Interviewer: The target is the secretion system C-terminal sorting domain-containing protein from Winogradskyella psychrotolerans.

Target sequence: MNIYPNPVSDNLFISKPNSEVLDVVLYDIYGNSVLQQKTIGESVDVSILTEGIYFIEISSENGRRIQKIIKA

Starting nanobody: QVQLVESGGGLVQAGGSLRLSCAASRSTYSVLYMGWYRQAPGKQRELVADINLVGFTNYADSVKGRFTIARDNAKNTAYLQMNSLKPEDTAVYYCNAVLISPDAFELWGQGTQVTVSS

Predicted complex (target, then binder):
Amino acid sequence: MNIYPNPVSDNLFISKPNSEVLDVVLYDIYGNSVLQQKTIGESVDVSILTEGIYFIEISSENGRRIQKIIKA
Amino acid sequence: QVQLVESGGGLVQAGGSLRLSCAASRSTYSVLYMGWYRQAPGKQRELVADINLVGFTNYADSVKGRFTIARDNAKNTAYLQMNSLKPEDTAVYYCNAVLISPDAFELWGQGTQVTVSS
């Protein structure tokens, strides 16, 4: 599973080998949840977020991954 | 230095119950994720259950309906209630957490032996 681009302006893309439903949460550096969505699609719209550092958490029945994202 | 403090393991008969605890000691950090993995001899470490800060949970298929994960955010502590234990649940259980300060970093506990006798 790959998450790109980083830095990101408008859309994050999630490259995965299957079409499972993902739970996506973005946190700011203080731990506040700033975006939550379920997606079967491969993208997350982050255009409304202010510039800064965020942590994207992606979870499914097969696991959980957290990655640092830089919003430009 | 923040550490994960694990407790609650031991020896139990099949059909019995145990409750594991994992606390992020002296943490003023946001704890995004807490969970348990287990590793039996000769096997790969596998996810058992986890829970994120907003309450989303995952469970391994082998434990669904028998194990329940919960967290107390005020204490930065997660609990794994293990009911209807089977000999195949025998493993070392490792607490895992991801924290922010301000970068994310991952911690692992030292592991707790759970042994289920037939």

Designer: Every structure and binding outcome here comes from computation, not from experiment.

Interviewer: The first candidate is N58I in CDR2, numbering sequentially along each chain. N58 only grazes target S59, S60, E61 and R64. Is predicted binding tighter, looser or the same?

Designer: Tighter, so this becomes the working design. I58 rests against target G63 and R64, although binder F56 loses contact with target V25. Isoleucine probably suits the exposed glycine and the arginine's hydrocarbon stem better than a polar amide does.

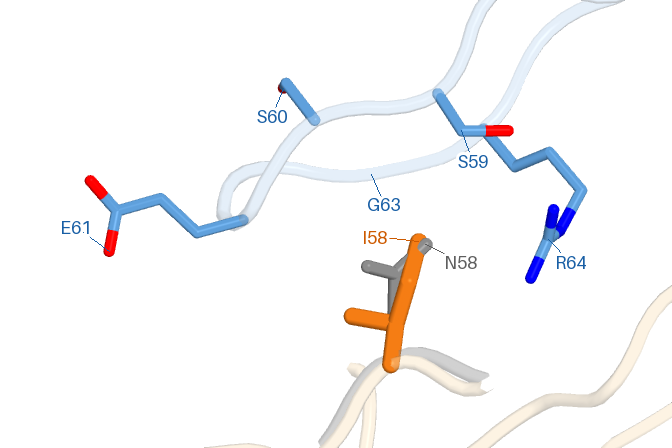
N58I, with the old side chain in gray, the new one in orange, and target S59, S60, E61, G63 and R64 in blue. Here and below, any dashes link polar atoms that lie close in one sampled model; the text counts only contacts that most of the models share.

Interviewer: In CDR1, L32 lies against target Y27 and I66. Does L32I compromise binding?

Designer: Yes, predicted binding weakens, so L32 stays. I32 keeps both partners, and binder I100 gains target Y27, so the contacts don't explain the loss.

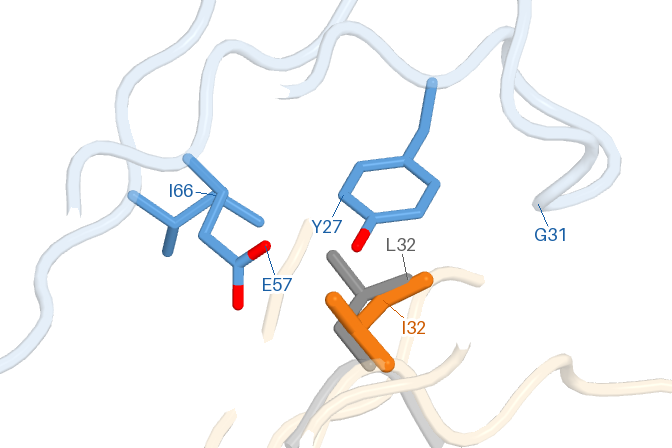
L32I beside target Y27, G31, E57 and I66.

Interviewer: V54 in CDR2 brushes target V25, Y27, S33 and Q36. Tell me whether V54Y affects binding.

Designer: It seems to: modelled binding weakens. Y54 meets target Y27 and S33 and hydrogen-bonds to the S33 backbone. But binder N52, L53 and F56 lose their packing against target E57, Y27 and D23, respectively. The large ring may win its contacts by displacing its neighbours.

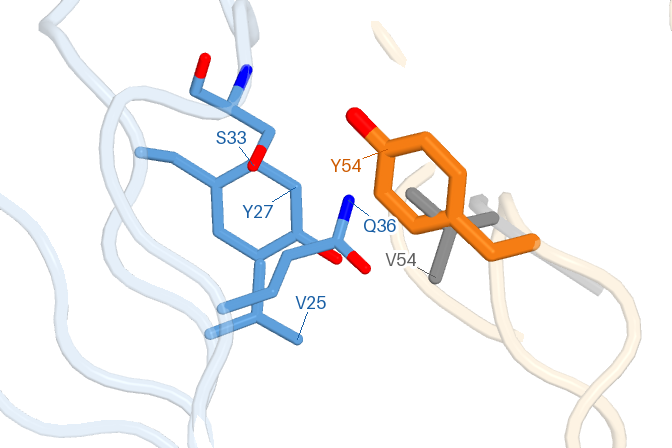
V54Y with target V25, Y27, S33 and Q36.

Interviewer: S30 in CDR1 hydrogen-bonds to the backbone of target Y30, and T57 in CDR2 skims target R64. Is S30G+T57Y deleterious?

Designer: Yes, it is predicted to be. G30 loses the hydrogen bond and Y57 still only skims R64, though binder Y33 and D50 gain packing against target I66 and R64, respectively. A more flexible CDR1 or unproductive bulk could be responsible, but the pair doesn't separate them.

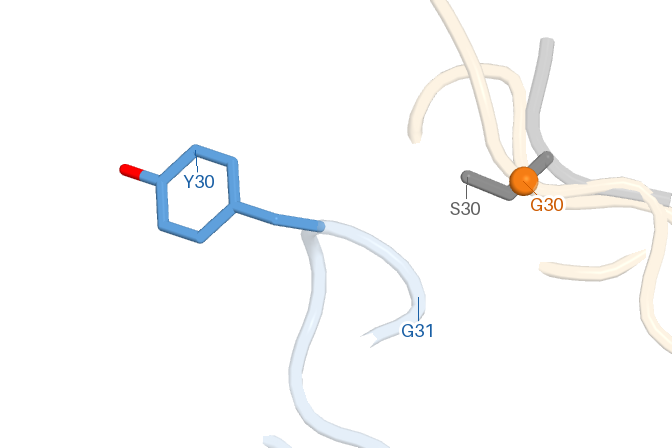
S30G next to target Y30 and G31.

Interviewer: I100 in CDR3 sits against target I29 and F55. What is the verdict on I100P: tighter, looser or the same?

Designer: Far looser, by prediction. P100 keeps both partners, but binder S30 loses its hydrogen bond to target Y30. Proline restricts the backbone and lacks an amide hydrogen, so it may distort CDR3 and shift how the binder sits.

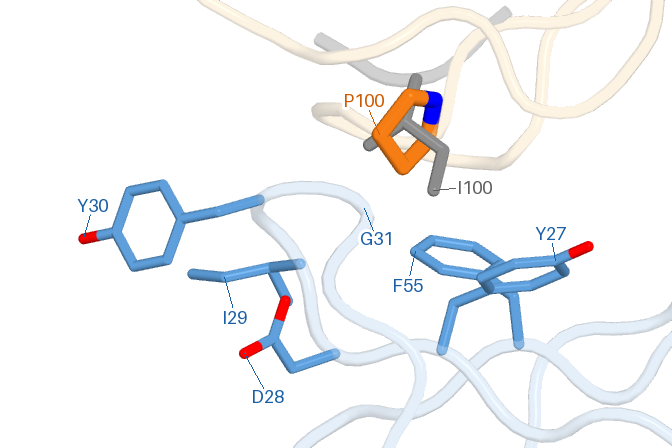
I100P near target I29, Y30 and F55.

Interviewer: S30 has that bond to target Y30, while V98 in CDR3 lightly contacts target I66. Does S30A+V98I compromise binding relative to the working design?

Designer: Yes, in the prediction it does. I98 fits more closely against I66, while A30 only brushes target Y30 and G31. The lost hydroxyl or the larger branched residue might be the cost. The working design still carries only N58I.

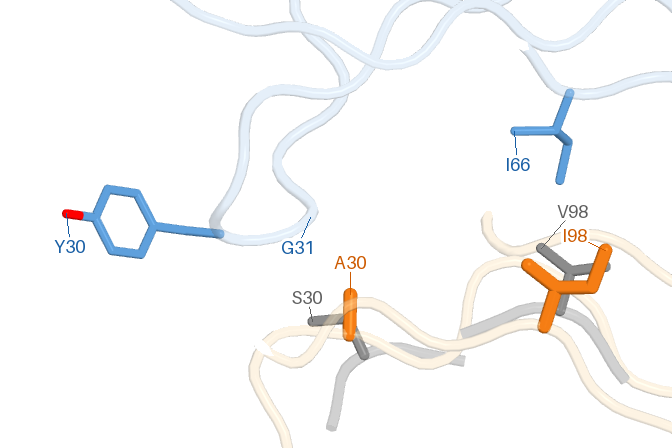
S30A+V98I with target Y30, G31 and I66.

Interviewer: S30A+S101G changes that same hydrogen-bonding serine, plus a CDR3 serine with no lasting target contact. Does it affect binding?

Designer: It seems to: predicted binding improves, and both swaps join the working design. A30 grazes target Y30 and G31, G101 grazes target I29 and F55, and binder L53 now reaches target G31. Glycine may let CDR3 settle more comfortably, though neither swap is tested alone. The S30 hydrogen bond appears dispensable in this combination.

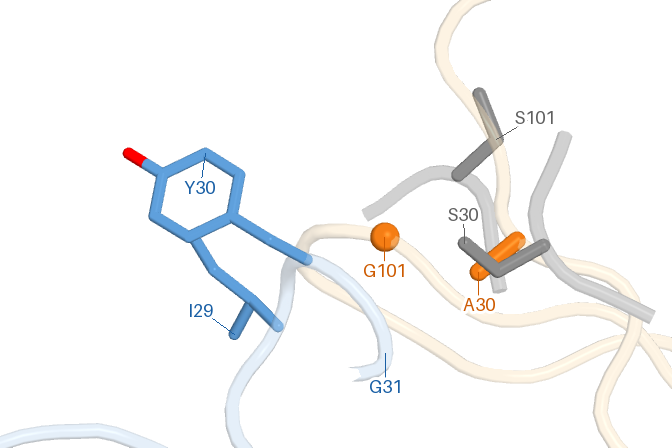
S30A+S101G with target I29, Y30 and G31.

Interviewer: N52 in CDR2 hydrogen-bonds to target E57 and nestles against both E57 and R64. Is N52R deleterious?

Designer: Yes, severely so in the prediction. No reliable bound arrangement emerges, so there are no new contacts to interpret. Arginine might look like a partner for E57, but it is probably too long here and would bring positive charge near R64.

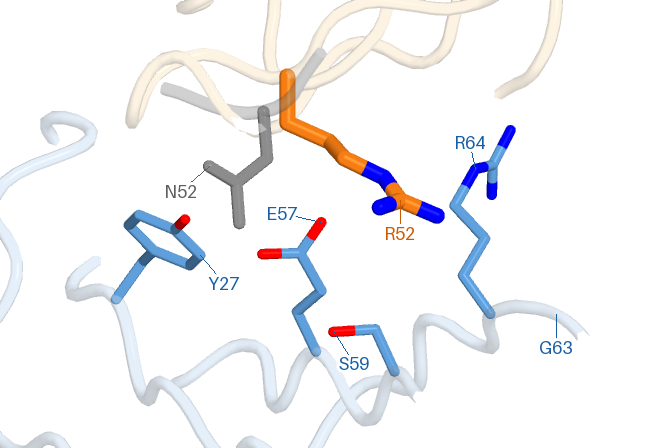
N52R among target Y27, E57, S59, G63 and R64.

Interviewer: L53 in CDR2 leans on target Y27 and G31. With L53N, is binding tighter, looser or the same?

Designer: Looser, as modelled. N53 keeps Y27 but loses G31. An aromatic ring and an exposed glycine likely favor leucine's nonpolar surface over an amide that must shed water.

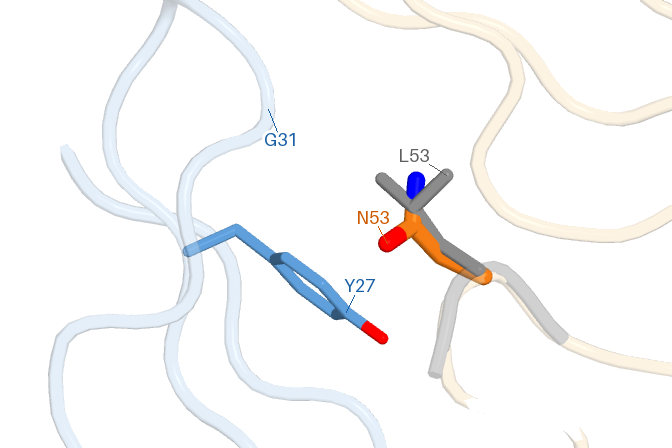
L53N beside target Y27 and G31.

Interviewer: Binder N52 bonds to target E57 and contacts R64, while binder G101 skims target I29 and F55. Does N52D+G101S compromise binding?

Designer: Yes, computed binding is weaker. D52 forms a salt bridge with R64 but puts negative charge beside E57, and S101 has no lasting contact. Binder Y33 trades target E57 for I66, and binder F56 regains target V25. Charge repulsion is a plausible cause, but undoing the glycine may also contribute.

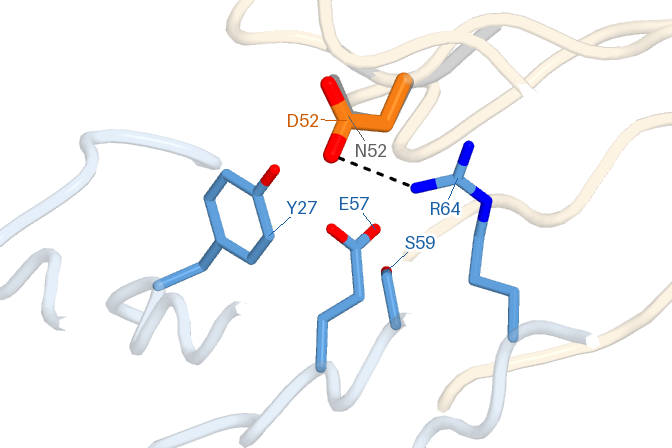
N52D with target Y27, E57, S59 and R64.

Interviewer: Y33 in CDR1 lies against target E57 and R64. Tell me whether Y33A affects binding.

Designer: It seems to: predicted binding weakens. A33 keeps only R64. Binder N52 loses its packing against that arginine, binder F56 its backbone hydrogen bond to it, and binder L53 its contact with target G31. Binder I58 gains target S59 and S60, and binder N96 bonds to R64, without making up the difference. The ring probably helps organize this patch.

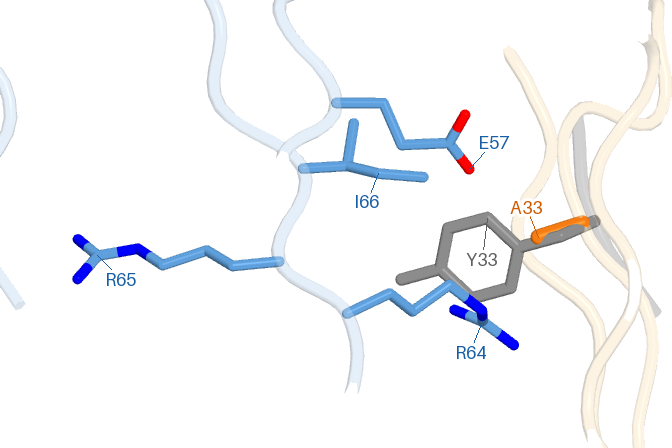
Y33A near target E57, R64, R65 and I66.

Interviewer: P102 in CDR3 hydrogen-bonds through its backbone to target K68. Is P102L deleterious?

Designer: No, it is predicted to be advantageous, and it enters the working design. L102 makes the same backbone bond, so the contacts don't account for the gain. Releasing proline's constraint on the loop is one possibility.

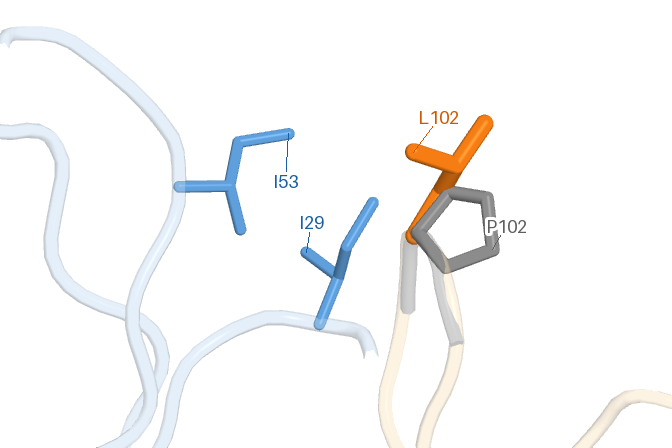
P102L with target I29 and I53.

Interviewer: N52Q lengthens the binder amide that bonds to target E57 and rests against R64. Tighter, looser or the same?

Designer: Far looser, in the prediction. Q52 still contacts both, but hydrogen-bonds to target S59 instead. Binder Y33 loses target E57, binder F56 its bond to target R64, and binder I100 its hold on target I29, while binder V54 gains target Y27. One extra methylene seems enough to upset the network.

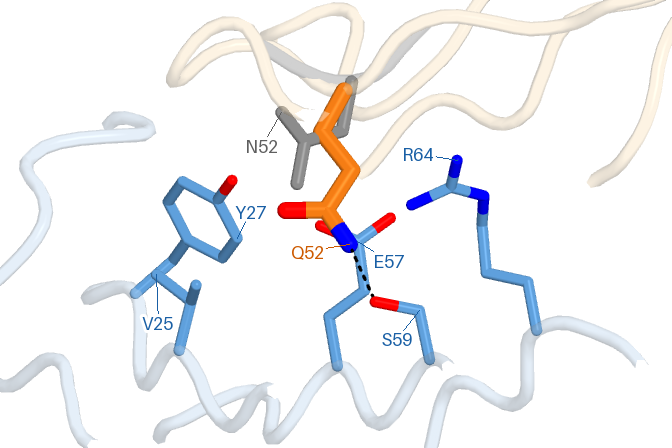
N52Q among target V25, Y27, E57, S59 and R64.

Interviewer: D103 in CDR3 forms a salt bridge with target K68. Does D103E compromise binding?

Designer: No, its predicted binding about matches the working design, which keeps D103. E103 makes the same bridge, presumably because the flexible lysine accommodates either length.

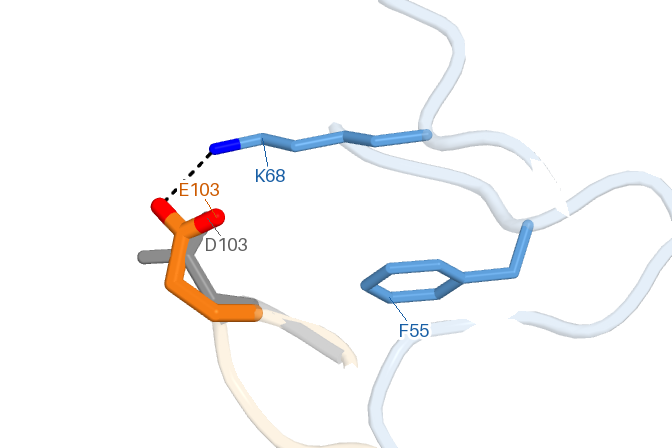
D103E beside target F55 and K68.

Interviewer: I100V shortens the binder side chain lying against target I29 and F55. Does that affect binding?

Designer: It doesn't appear to in the prediction, and I100 stays. V100 keeps F55 and gives up I29. Since proline keeps both and fares far worse, backbone behaviour may matter more here than reach.

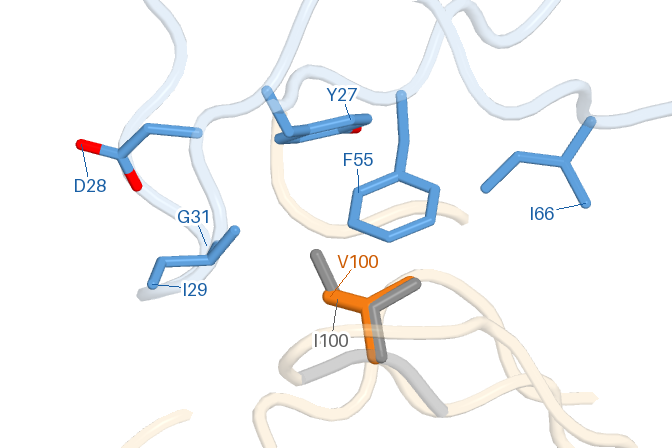
I100V near target Y27, I29, F55 and I66.

Interviewer: Binder L32 contacts target Y27 and I66, and F56 in CDR2 has a backbone hydrogen bond to target R64. Is L32I+F56N deleterious?

Designer: No, it is computed to be about neutral, and isn't carried forward. I32 keeps both partners, N56 keeps the backbone bond and adds another hydrogen bond to R64, and binder V54 gains target Q36. F56N might offset a cost from L32I, but that cost comes from an earlier working design, so this is uncertain.

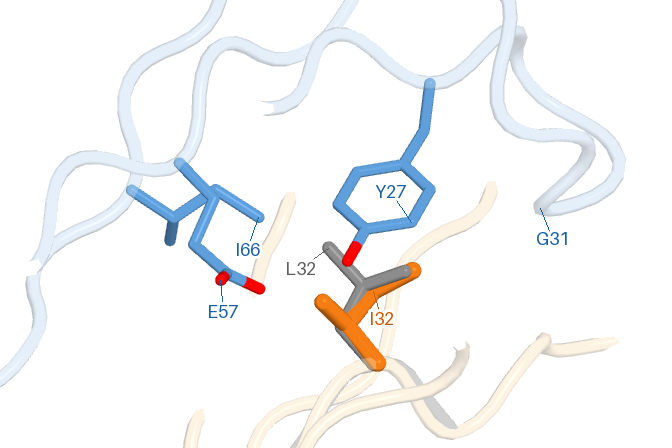
L32I with target Y27, G31, E57 and I66.

Interviewer: Binder V98 makes only glancing contact with target I66. What is the verdict on V98M?

Designer: About the same predicted binding, so V98 remains. M98 settles against I66, while binder Y33 loses target E57. The gain and loss may cancel.

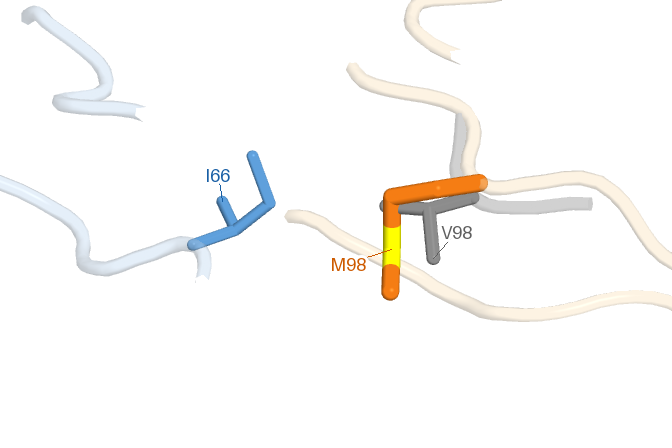
V98M beside target I66.

Interviewer: Binder V98 grazes target I66, and binder D103 pairs with target K68. Does V98M+D103E compromise binding?

Designer: No, it roughly matches the working design in the prediction and isn't adopted. M98 lies against I66 and E103 keeps the salt bridge. Each swap is about neutral alone, and they show no sign of cooperating.

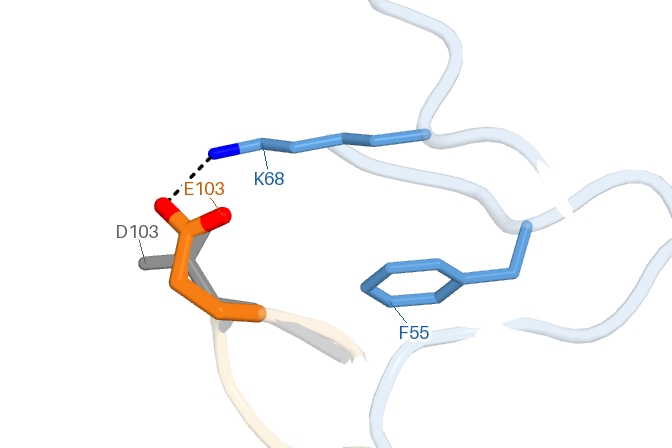
D103E with target F55 and K68.

Interviewer: Which design comes out best overall?

Designer: The one carrying S30A+N58I+S101G+P102L. It is predicted to bind far better than the starting nanobody, and its interface is modelled with confidence.

Final sequence: QVQLVESGGGLVQAGGSLRLSCAASRSTYAVLYMGWYRQAPGKQRELVADINLVGFTIYADSVKGRFTIARDNAKNTAYLQMNSLKPEDTAVYYCNAVLIGLDAFELWGQGTQVTVSS

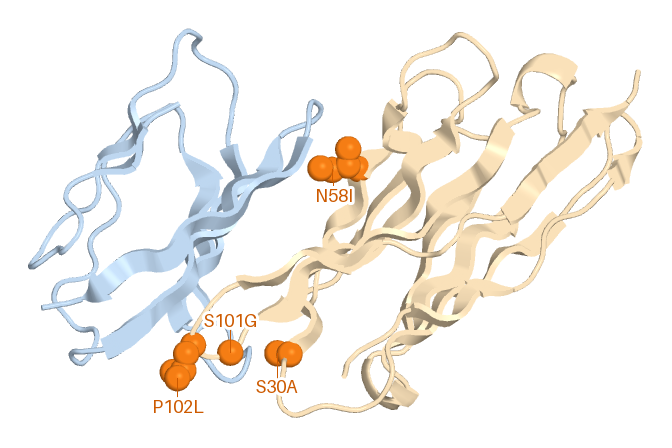
The whole final complex, with the target in pale blue, the binder in pale orange and the side chains that differ from the start as orange spheres.

Interviewer: What does this target want from a binder?

Designer: The predictions favor a close-fitting network around target E57 and R64. On the binder, that means an aromatic ring at 33, asparagine at 52 to hydrogen-bond with E57, and a hydrophobic isoleucine at 58. Binder D50 adds a salt bridge to R64, though it is never varied, and position 56 contributes a backbone bond.

They also favor nonpolar cover for target Y27, G31, I29, F55 and I66, supplied by binder L32, L53 and A104, with isoleucine or valine at 100. Target K68 takes either acidic residue at binder position 103 and a backbone bond from 102, where leucine does better than proline. Binder A30 and G101 are favored as a pair.

The predictions argue most strongly against arginine or glutamine at binder position 52 and proline at 100. They also disfavor alanine at 33, asparagine at 53 and tyrosine at 54. Extra contact, as at 54 or 98, is no guarantee of better predicted binding, so judge each swap by what happens to its neighbours too.